The target is GltC, a bacterial transcriptional regulator.

Target sequence: MDLRQLEYIVEIAEEKNITKAAKKLYITQSALNQTLLKLEKEIGEPLFERSKLNLYLTEIGKIYVEEAKKILEIKKKHMKKLMR

Starting antibody Fv, with each chain numbered sequentially (H: marks heavy-chain residues, L: light-chain residues, and target residues have no prefix): VH: DVQLQESGPSLVKPSQTLSLTCSVTGDSITRGDWSWIRKFPGNRLEYMGYVTNEGKTGYNPSLKSRISITRDTSKNQYYLDLNSVTTEDTATYYCANLNRGYWGQGTLVTVSA VL: DIVLTQSPATLSVTPGNSVSLSCRASQSVEQDLHWYQQKSHESPRLLIKYTFFRHSGIPSRFRGRGRGTRFRLSINSVETEDFGMYFCQQDLTLIDTFGGGTKLEIK

Predicted starting complex, target first:
């Protein structure tokens, strides 16, 4: 499990747009999409559902993002304690 | 337990408007995108157009001046109107939610004098 | 106006053998390439979404692969129920397009 993958998926979910998320992450849309695809293959399920105008989380995607946010928050708390 | 059912005439005369209804049960048409697709004799599929969860529409440019897709959320139905039909519009017409893999059974519409 | 070209147009196979169906896009569709089966007098059936993901209830003998402009659907150990038409579809653009289909028939 790569914490960078967690950050990428959370950013896609917040932007609801892979291109915008890639810009915020300072990577190409292709690189972010490849990361997403690799993760979805490992899980065996898509995390996002694309529609004509919108990008939505699947049920598995909602679970993944919820847990990813918890993991990332724990990392933030540990880093703050270490920097004191 | 999601069902889509096409309804409308099976025979339409040239120059008239072909009008079809898709009745949806088990899901709301305000969720996701809903489409019309037709299959010509010879097994060629053509995507006709869509209506989004917000009610916005988009049409295949080959049909743009002739096609209209509308909906009635209170009836959970969406509609196809295709104006000025010719015999080349003879096809089996499907309503579908392609993202979810939902398809109606299809309805054959024949355009003949 | 993305054109999807499927080959071969017809594929004859003895049950138990494996096959691979091709779909080529005129320009990249990324991973937004999907596969359908349609048997006579039935509605299309979604097999594979986003190049790789089997739809619910689809047997594991169906597998998709590809990226960009070149895609394949593999069917390992074809069963008698698998005969029919197979279509690829792209939805990267707002107006979807379908391939011309491959007919899978008994040899």
């Amino acid at each position: 499990m790569d914490l960078r993958q967690l950050e990428y998926i959370v950013e896609i979910a917040e932007e609801k747009n892979i291109t915008k998320a890639a810009k915020k992450l300072y990577i190409t849309q292709s690189a972010l999409n490849q990361t997403l695809l690799k993760l979805e293959k490992e899980i065996g399920e898509p995390l996002f559902e694309r529609s004509k105008l919108n990008l939505y989380l699947t049920e598995i995607g909602k679970i993944y993002v919820e847990e990813a946010k918890k993991i990332l928050e724990i990392k933030k708390k540990h880093m703050k304690k270490l920097m004191r | 337990d999601v069902q889509l059912q096409e309804s409308g005439p099976s025979l339409v005369k040239p120059s008239q408007t072909l009008s079809l209804t898709c009745s949806v049960t088990g899901d709301s048409i305000t969720r996701g995108d809903w489409s019309w697709i037709r299959k010509f004799p010879g097994n060629r599929l053509e995507y006709m157009g869509y209506v989004t969860n917000e009610g916005k529409t988009g049409y295949n440019p080959s049909l743009k001046s002739r096609i209209s897709i509308t909906r009635d959320t209170s009836k959970n139905q969406y509609y196809l109107d295709l104006n000025s039909v010719t015999t080349e519009d003879t096809a089996t017409y499907y309503c579908a939610n392609l993202n979810r893999g939902y398809w109606g059974q299809g309805t054959l519409v024949t355009v003949s004098a | 106006d993305i054109v999807l070209t499927q080959s071969p147009a017809t594929l004859s196979v003895t049950p138990g053998n494996s096959v691979s169906l091709s779909c080529r896009a005129s320009q990249s569709v990324e991973q937004d390439l999907h596969w359908y089966q349609q048997k006579s007098h039935e509605s299309p059936r979604l097999l594979i979404k986003y190049t790789f993901f089997r739809h619910s209830g689809i047997p594991s003998r169906f597998r998709g692969r590809g990226r960009g402009t070149r895609f394949r659907l593999s069917i390992n150990s074809v069963e008698t129920e698998d005969f029919g038409m197979y279509f690829c579809q792209q939805d990267l653009t707002l107006i979807d397009t379908f391939g011309g289909g491959t007919k899978l028939e008994i040899k």

Every structure and binding change here comes from computer prediction, with nothing measured in the lab.

What is the expected effect of L:D96W on binding? In the starting design, our baseline, L:D96 forms a salt bridge with the target's K52.

Prediction: Much weaker binding. The model can no longer place the antibody with confidence, probably because bulky, neutral tryptophan leaves the lysine without its charge partner.

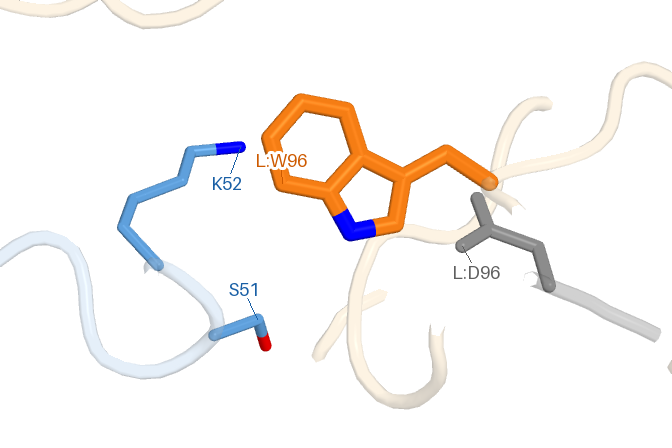
L:D96W near S51 and K52, with the old side chain gray, the new one orange and target residues blue. Dashes in these pictures mark polar contacts in a single prediction; the discussion ignores those that don't recur across predictions.

Is the H:N53P variant a weaker or stronger partner for the target? H:N53, in CDR-H2, only grazes Y56.

Prediction: Much stronger, and it becomes the baseline. Proline itself just brushes S51 and Y56, but the pose shifts. H:D33 gains a hydrogen bond to S51, and H:E54 gains bonds to N54 and Y56, while H:Y47 and H:T52 let go of K52 and L:Q31 leaves L37. Proline may hold the loop in a shape that suits its neighbors.

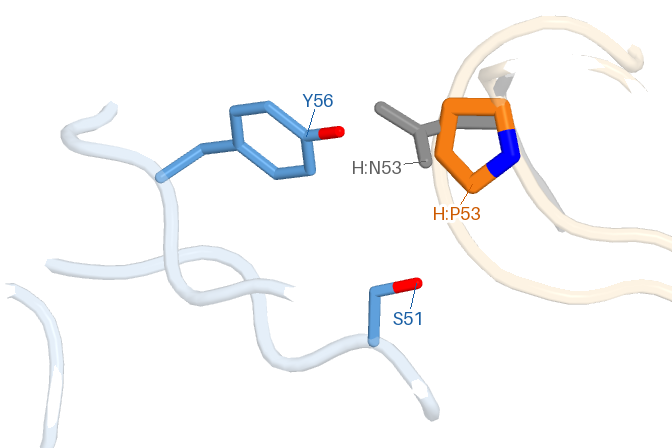
H:N53P near S51 and Y56, with the old binder overlaid on the new pose.

Does H:G32R+L:D32L+L:L94W damage binding? H:G32 and L:D32 barely reach E49 and N33, respectively, while L:L94 packs against K52 and makes a backbone hydrogen bond to it.

Prediction: It does, badly. The arginine pairs with E49 and the leucine meets R50, but the tryptophan keeps only the backbone bond. H:D33 also stops packing against K52, and L:Y50 loses its hydrogen bond to R50. A looser hold on these residues may outweigh the new contacts.

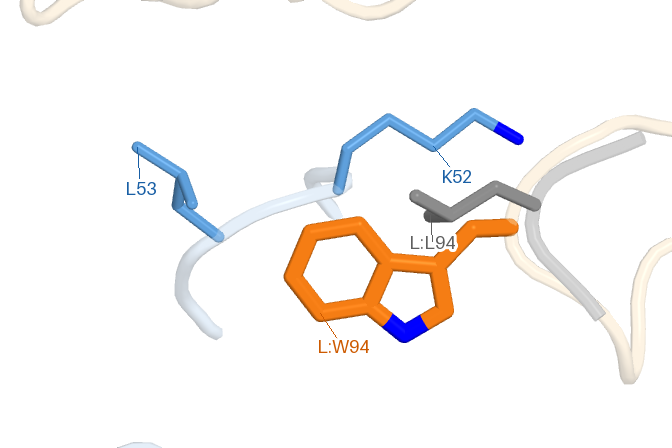
L:L94W beside K52 and L53.

How should L:Y50Q affect binding? This CDR-L2 tyrosine rests against L37 and R50 and hydrogen-bonds to the latter.

Prediction: Binding weakens. Glutamine only skims P46, F48 and R50, and L:F53 loses touch with K38. L:D32 picks up a salt bridge to R50, but that apparently cannot replace the broad aromatic ring.

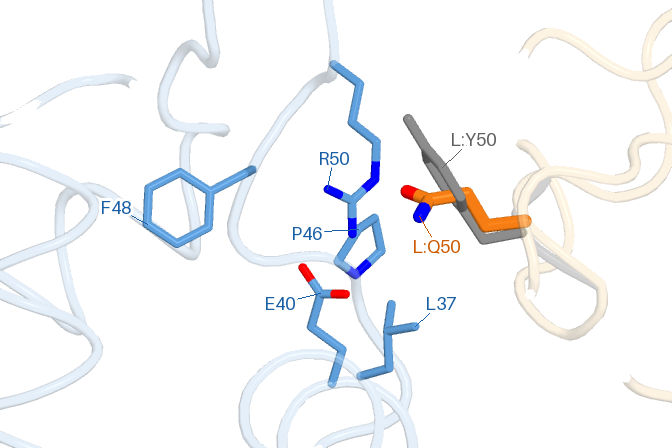
L:Y50Q near L37, P46, F48 and R50, with the old binder overlaid on the new pose.

Does H:D33Y make a weaker or stronger partner? H:D33, in CDR-H1, nestles against S51 and K52, hydrogen-bonding to S51 and the K52 backbone.

Prediction: Far weaker, with no reliable pose. Tyrosine is probably too large to make these close polar contacts with the target's loop.

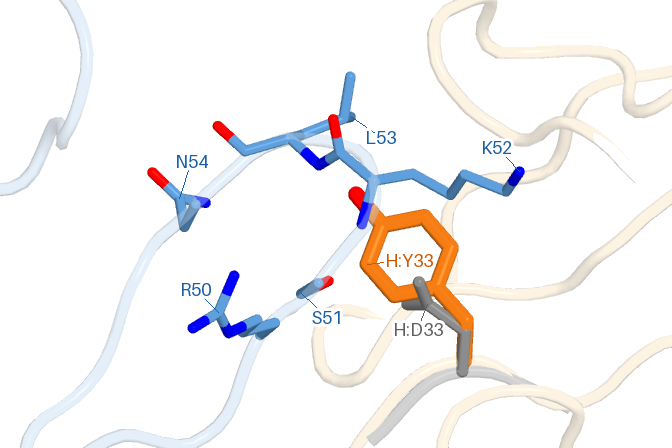
H:D33Y overlaid on the baseline pose, near R50, S51, K52 and L53.

Does H:E54S hurt binding? The glutamate hydrogen-bonds to N54 and Y56 on a target strand.

Prediction: It does. Serine makes no lasting contact and is likely too short to reach either partner. New packing between L:L94 and L53 does not make up the loss.

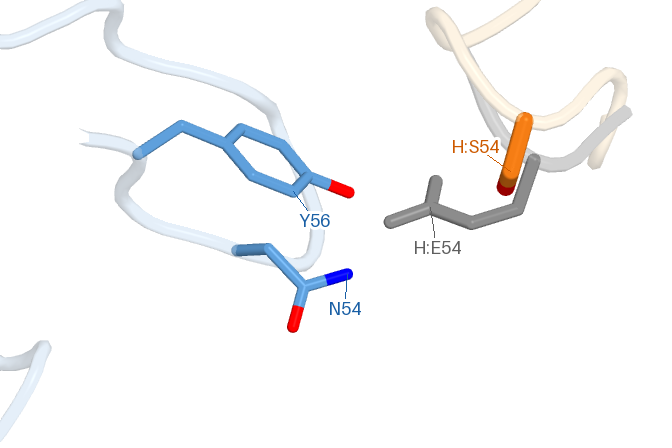
H:E54S opposite N54 and Y56.

What should we expect from H:D33H? This step returns to the aspartate that bonds to S51 and the K52 backbone.

Prediction: A large loss of binding, and the pose becomes uncertain. Histidine can form hydrogen bonds, but its ring seems a poor substitute for a compact, negatively charged carboxylate.

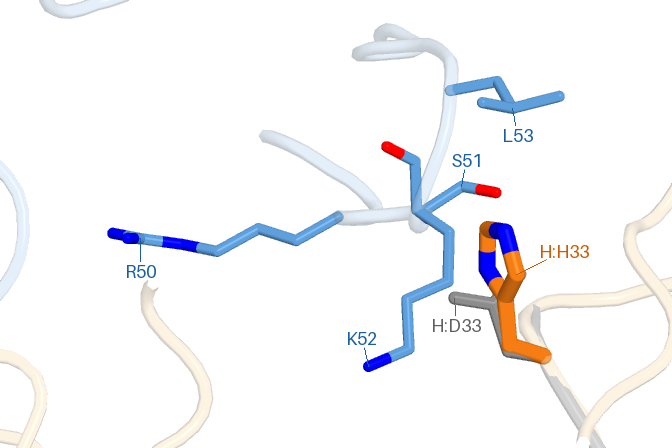
H:D33H overlaid on the baseline pose, near R50, S51, K52 and L53.

Is H:E54R weaker or stronger than the baseline? Again, the glutamate's partners are N54 and Y56.

Prediction: Weaker. Arginine only brushes Y56, though L:L94 again picks up L53. It has the length serine lacks, but its side chain donates hydrogen bonds, so the site probably wants an acceptor with enough reach.

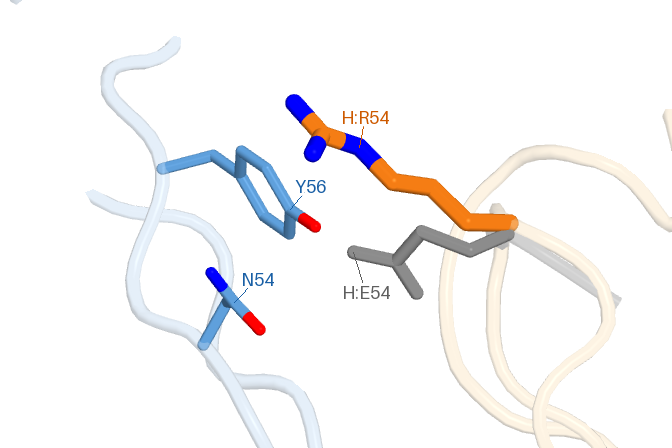
H:E54R opposite N54 and Y56.

Is binding harmed by H:D33K+H:R100Y+L:D96T? H:D33 holds S51 and K52, while H:R100 and L:D96 form salt bridges with E49 and K52, respectively.

Prediction: Yes, severely, and no convincing complex emerges. Removing both bridges and placing a positive charge near K52 likely spoils the charge match, though the three effects cannot be separated.

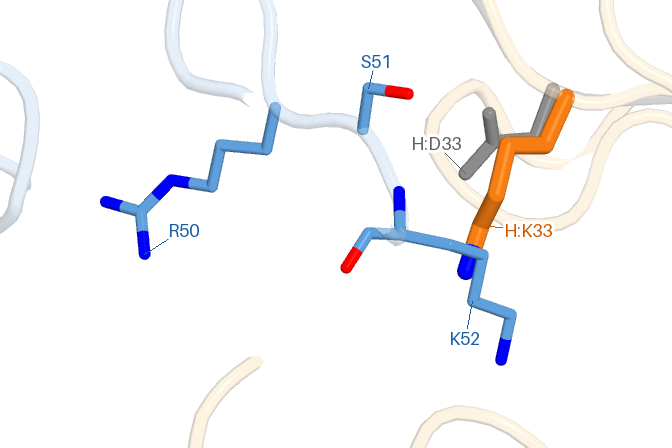
H:D33K overlaid on the baseline pose, near R50, S51 and K52.

What is the expected effect of H:R31L+H:T52P+L:E30K? H:T52 packs against L53, H:R31 grazes E49, and L:E30 grazes Q29 and S30.

Prediction: Little change, so the baseline stays. The leucine has no steady partner, the proline skims S51 and L53, and the lysine skims Q29. H:K56 also slips off L53, which suggests that these contacts contribute little.

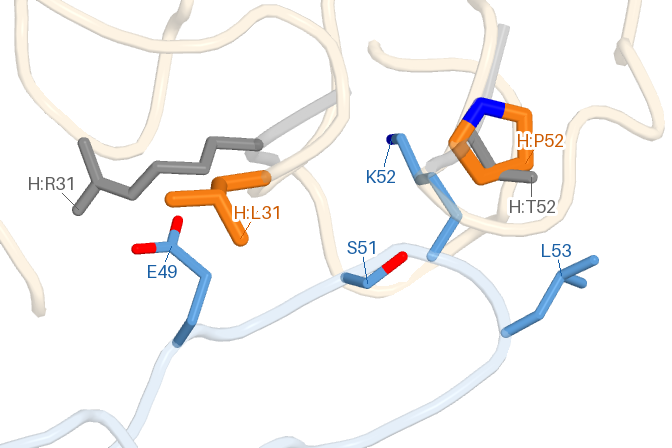
H:T52P and H:R31L near E49, S51, K52 and L53.

Does H:D33E+H:Y50F+H:N99Q give a weaker or stronger partner? Alongside H:D33's hold on S51 and K52, H:Y50 lies against K52 and H:N99 hydrogen-bonds to the R50 backbone.

Prediction: Much weaker. Phenylalanine packs against both K52 and L53, but the glutamate loses the S51 bond while keeping its other contacts, and the glutamine barely reaches R50. Each of those two side chains is one carbon longer than before, which may upset precise hydrogen-bond geometry.

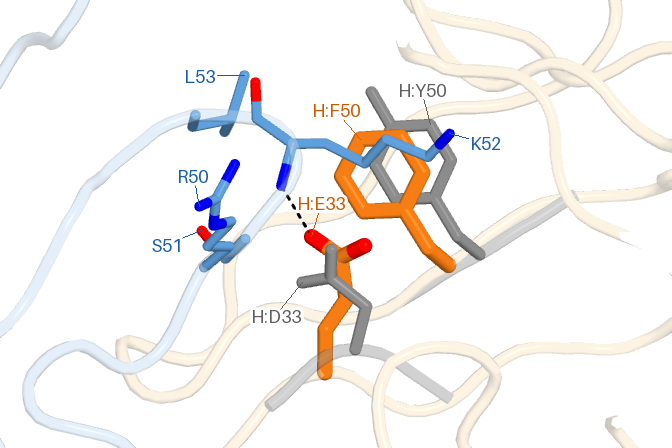
H:D33E and H:Y50F around R50, S51, K52 and L53.

Does L:D32N damage binding? In the baseline, this aspartate has only a glancing contact with N33.

Prediction: It doesn't; binding is about the same, and the mutation is not kept. Asparagine just brushes Q29, so the charge here seems dispensable in this pose.

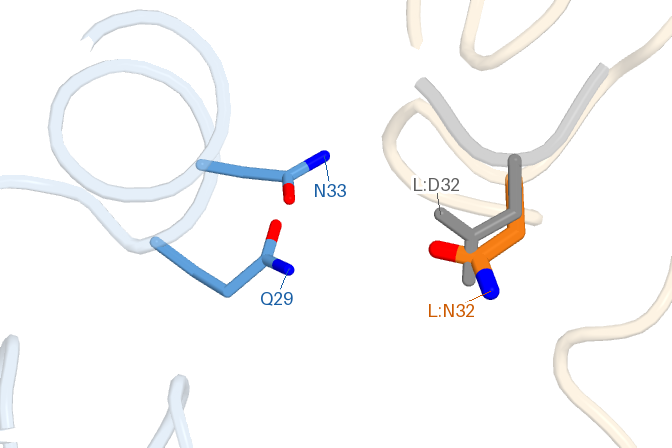
L:D32N near Q29 and N33.

How should binding respond to L:Q31F+L:F53I+L:D91T? L:Q31 meets S30 on a target helix, L:F53 covers Q34, L37 and K38, and L:D91 grazes K52.

Prediction: It improves, and all three mutations join the baseline. L:F31 now covers Q34 and L37, L:I53 meets L37 and K41, and L:T91 has no steady contact. L:F52 gains packing against L37 and K41, and framework residue L:R67 bonds to S30, though L:Y50 loses its hydrogen bond to R50. Better nonpolar coverage of L37 is a plausible cause, but no single mutation can take the credit.

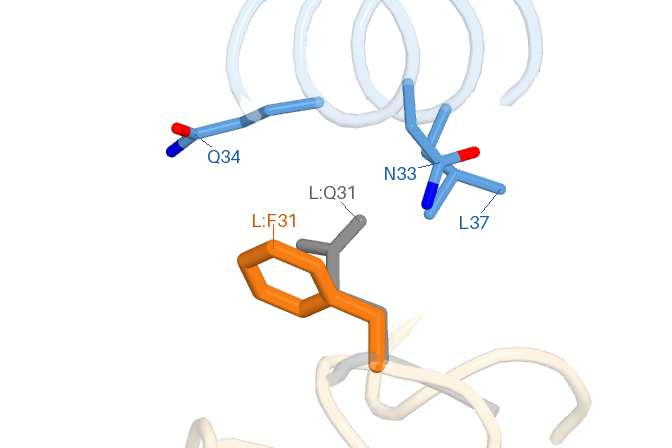
L:Q31F near N33, Q34 and L37, with the old binder overlaid on the new pose.

Is H:Y50A+H:E54D+L:D96F a weaker or stronger partner? H:Y50 and L:D96 engage K52 through packing and charge, while H:E54 bonds to N54 and Y56.

Prediction: Far weaker, and the model cannot settle on a pose. K52 loses two partners at once, and aspartate may fall short of the strand. Any of these changes could contribute.

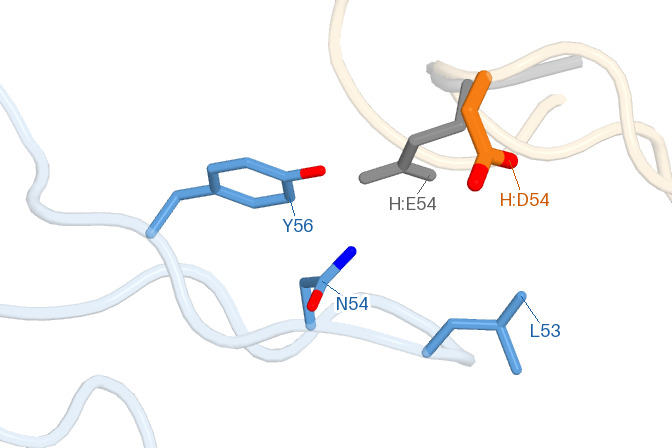
H:E54D overlaid on the baseline pose, near L53, N54 and Y56.

Does H:Y50W impair binding? The tyrosine's contact is with K52.

Prediction: No, binding holds about level, and the baseline keeps its tyrosine. Tryptophan packs against K52 and L53, and H:Y47 also meets K52. There seems to be room for a larger ring, but little reward.

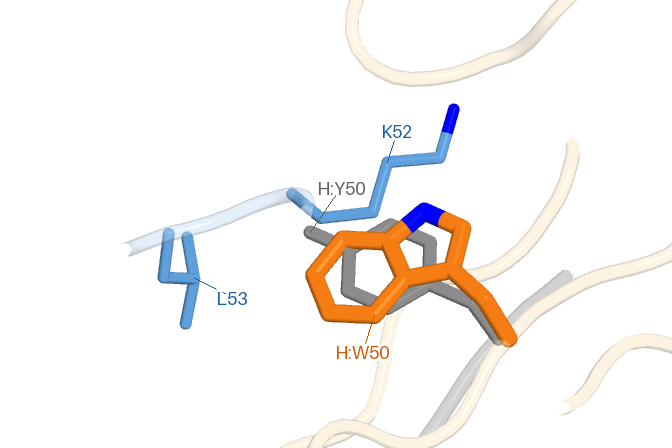
H:Y50W beside K52 and L53.

What is the likely effect of H:D33E+H:E54W+H:R100K? The original residues bond to S51 and K52, to N54 and Y56, and to E49, respectively.

Prediction: Binding falls sharply, with no dependable pose. Two mutations preserve charge but alter shape, and tryptophan removes a hydrogen-bond acceptor. Disturbing three polar anchors together is probably too much.

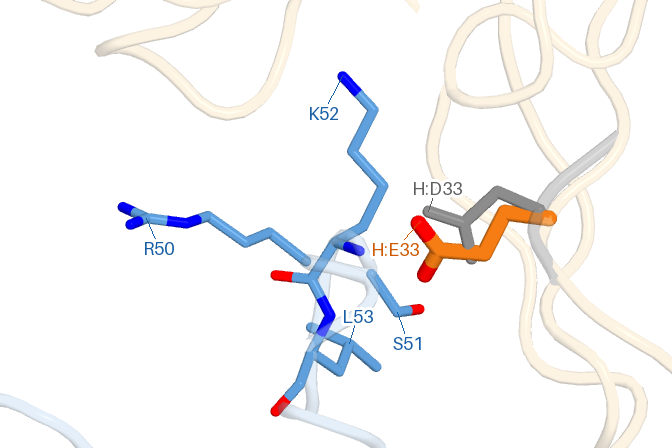
H:D33E overlaid on the baseline pose, near R50, S51, K52 and L53.

Does L:F52Y leave a weaker or stronger partner? L:F52 sits against L37, K38 and K41 on the helix.

Prediction: Much weaker. Tyrosine retains only a light touch on K41. The added hydroxyl may be hard to fit or bury against leucine and the nonpolar stems of the lysines.

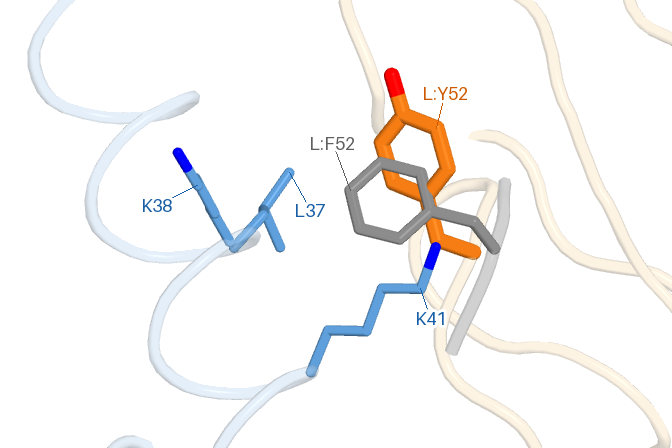
L:F52Y near L37, K38 and K41.

Does L:E30D damage binding? This CDR-L1 glutamate only brushes Q29.

Prediction: It doesn't; binding improves, and the mutation is kept. Aspartate hydrogen-bonds to S30 and L:R67 adds a bond to Q34, while H:P53 loses its packing against Y56. The shorter side chain seems to put its carboxylate where the serine can use it.

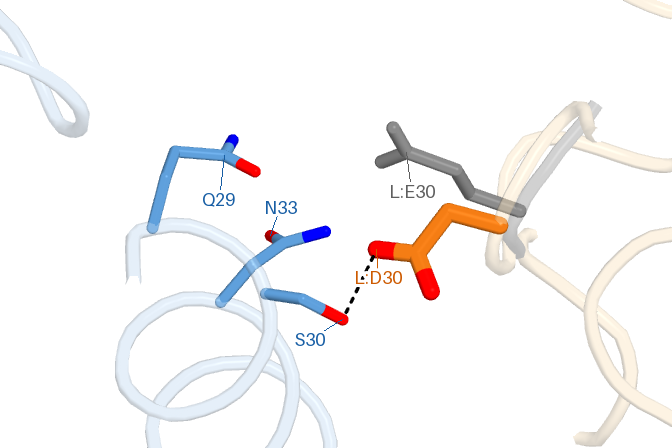
L:E30D near Q29, S30 and N33.

The best design combines H:N53P+L:E30D+L:Q31F+L:F53I+L:D91T. It has a confidently modelled interface and is predicted to bind far better than the start.

Its sequence: VH: DVQLQESGPSLVKPSQTLSLTCSVTGDSITRGDWSWIRKFPGNRLEYMGYVTPEGKTGYNPSLKSRISITRDTSKNQYYLDLNSVTTEDTATYYCANLNRGYWGQGTLVTVSA VL: DIVLTQSPATLSVTPGNSVSLSCRASQSVDFDLHWYQQKSHESPRLLIKYTFIRHSGIPSRFRGRGRGTRFRLSINSVETEDFGMYFCQQTLTLIDTFGGGTKLEIK

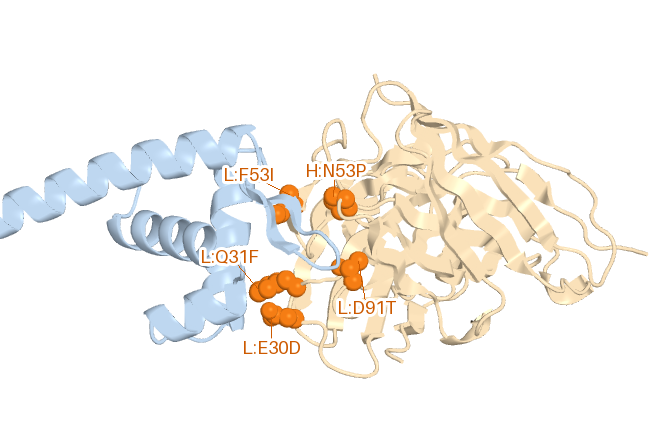
The final complex, with the target pale blue, the binder pale orange and side chains that differ from the start as orange spheres.

So what does GltC want from a binder? Around E49 through Y56, the predictions favor precisely placed polar groups: aspartate at H:33 for S51 and the K52 backbone, aspartate at L:96 for the K52 charge, and glutamate at H:54 for N54 and Y56. Proline at H:53 appears to support this arrangement, and either tyrosine or tryptophan at H:50 can flank K52. H:R100, H:N99 and L:L94 also look worth keeping, though they are only changed in combinations.

On the helix, the predictions favor packing around L37 from L:Y50, L:F52 and the jointly introduced L:F31 and L:I53, with L:D30 and L:R67 supplying hydrogen bonds at the edge. They argue against rings at H:33 or L:96, serine or arginine at H:54, glutamine at L:50, and even one extra hydroxyl at L:52.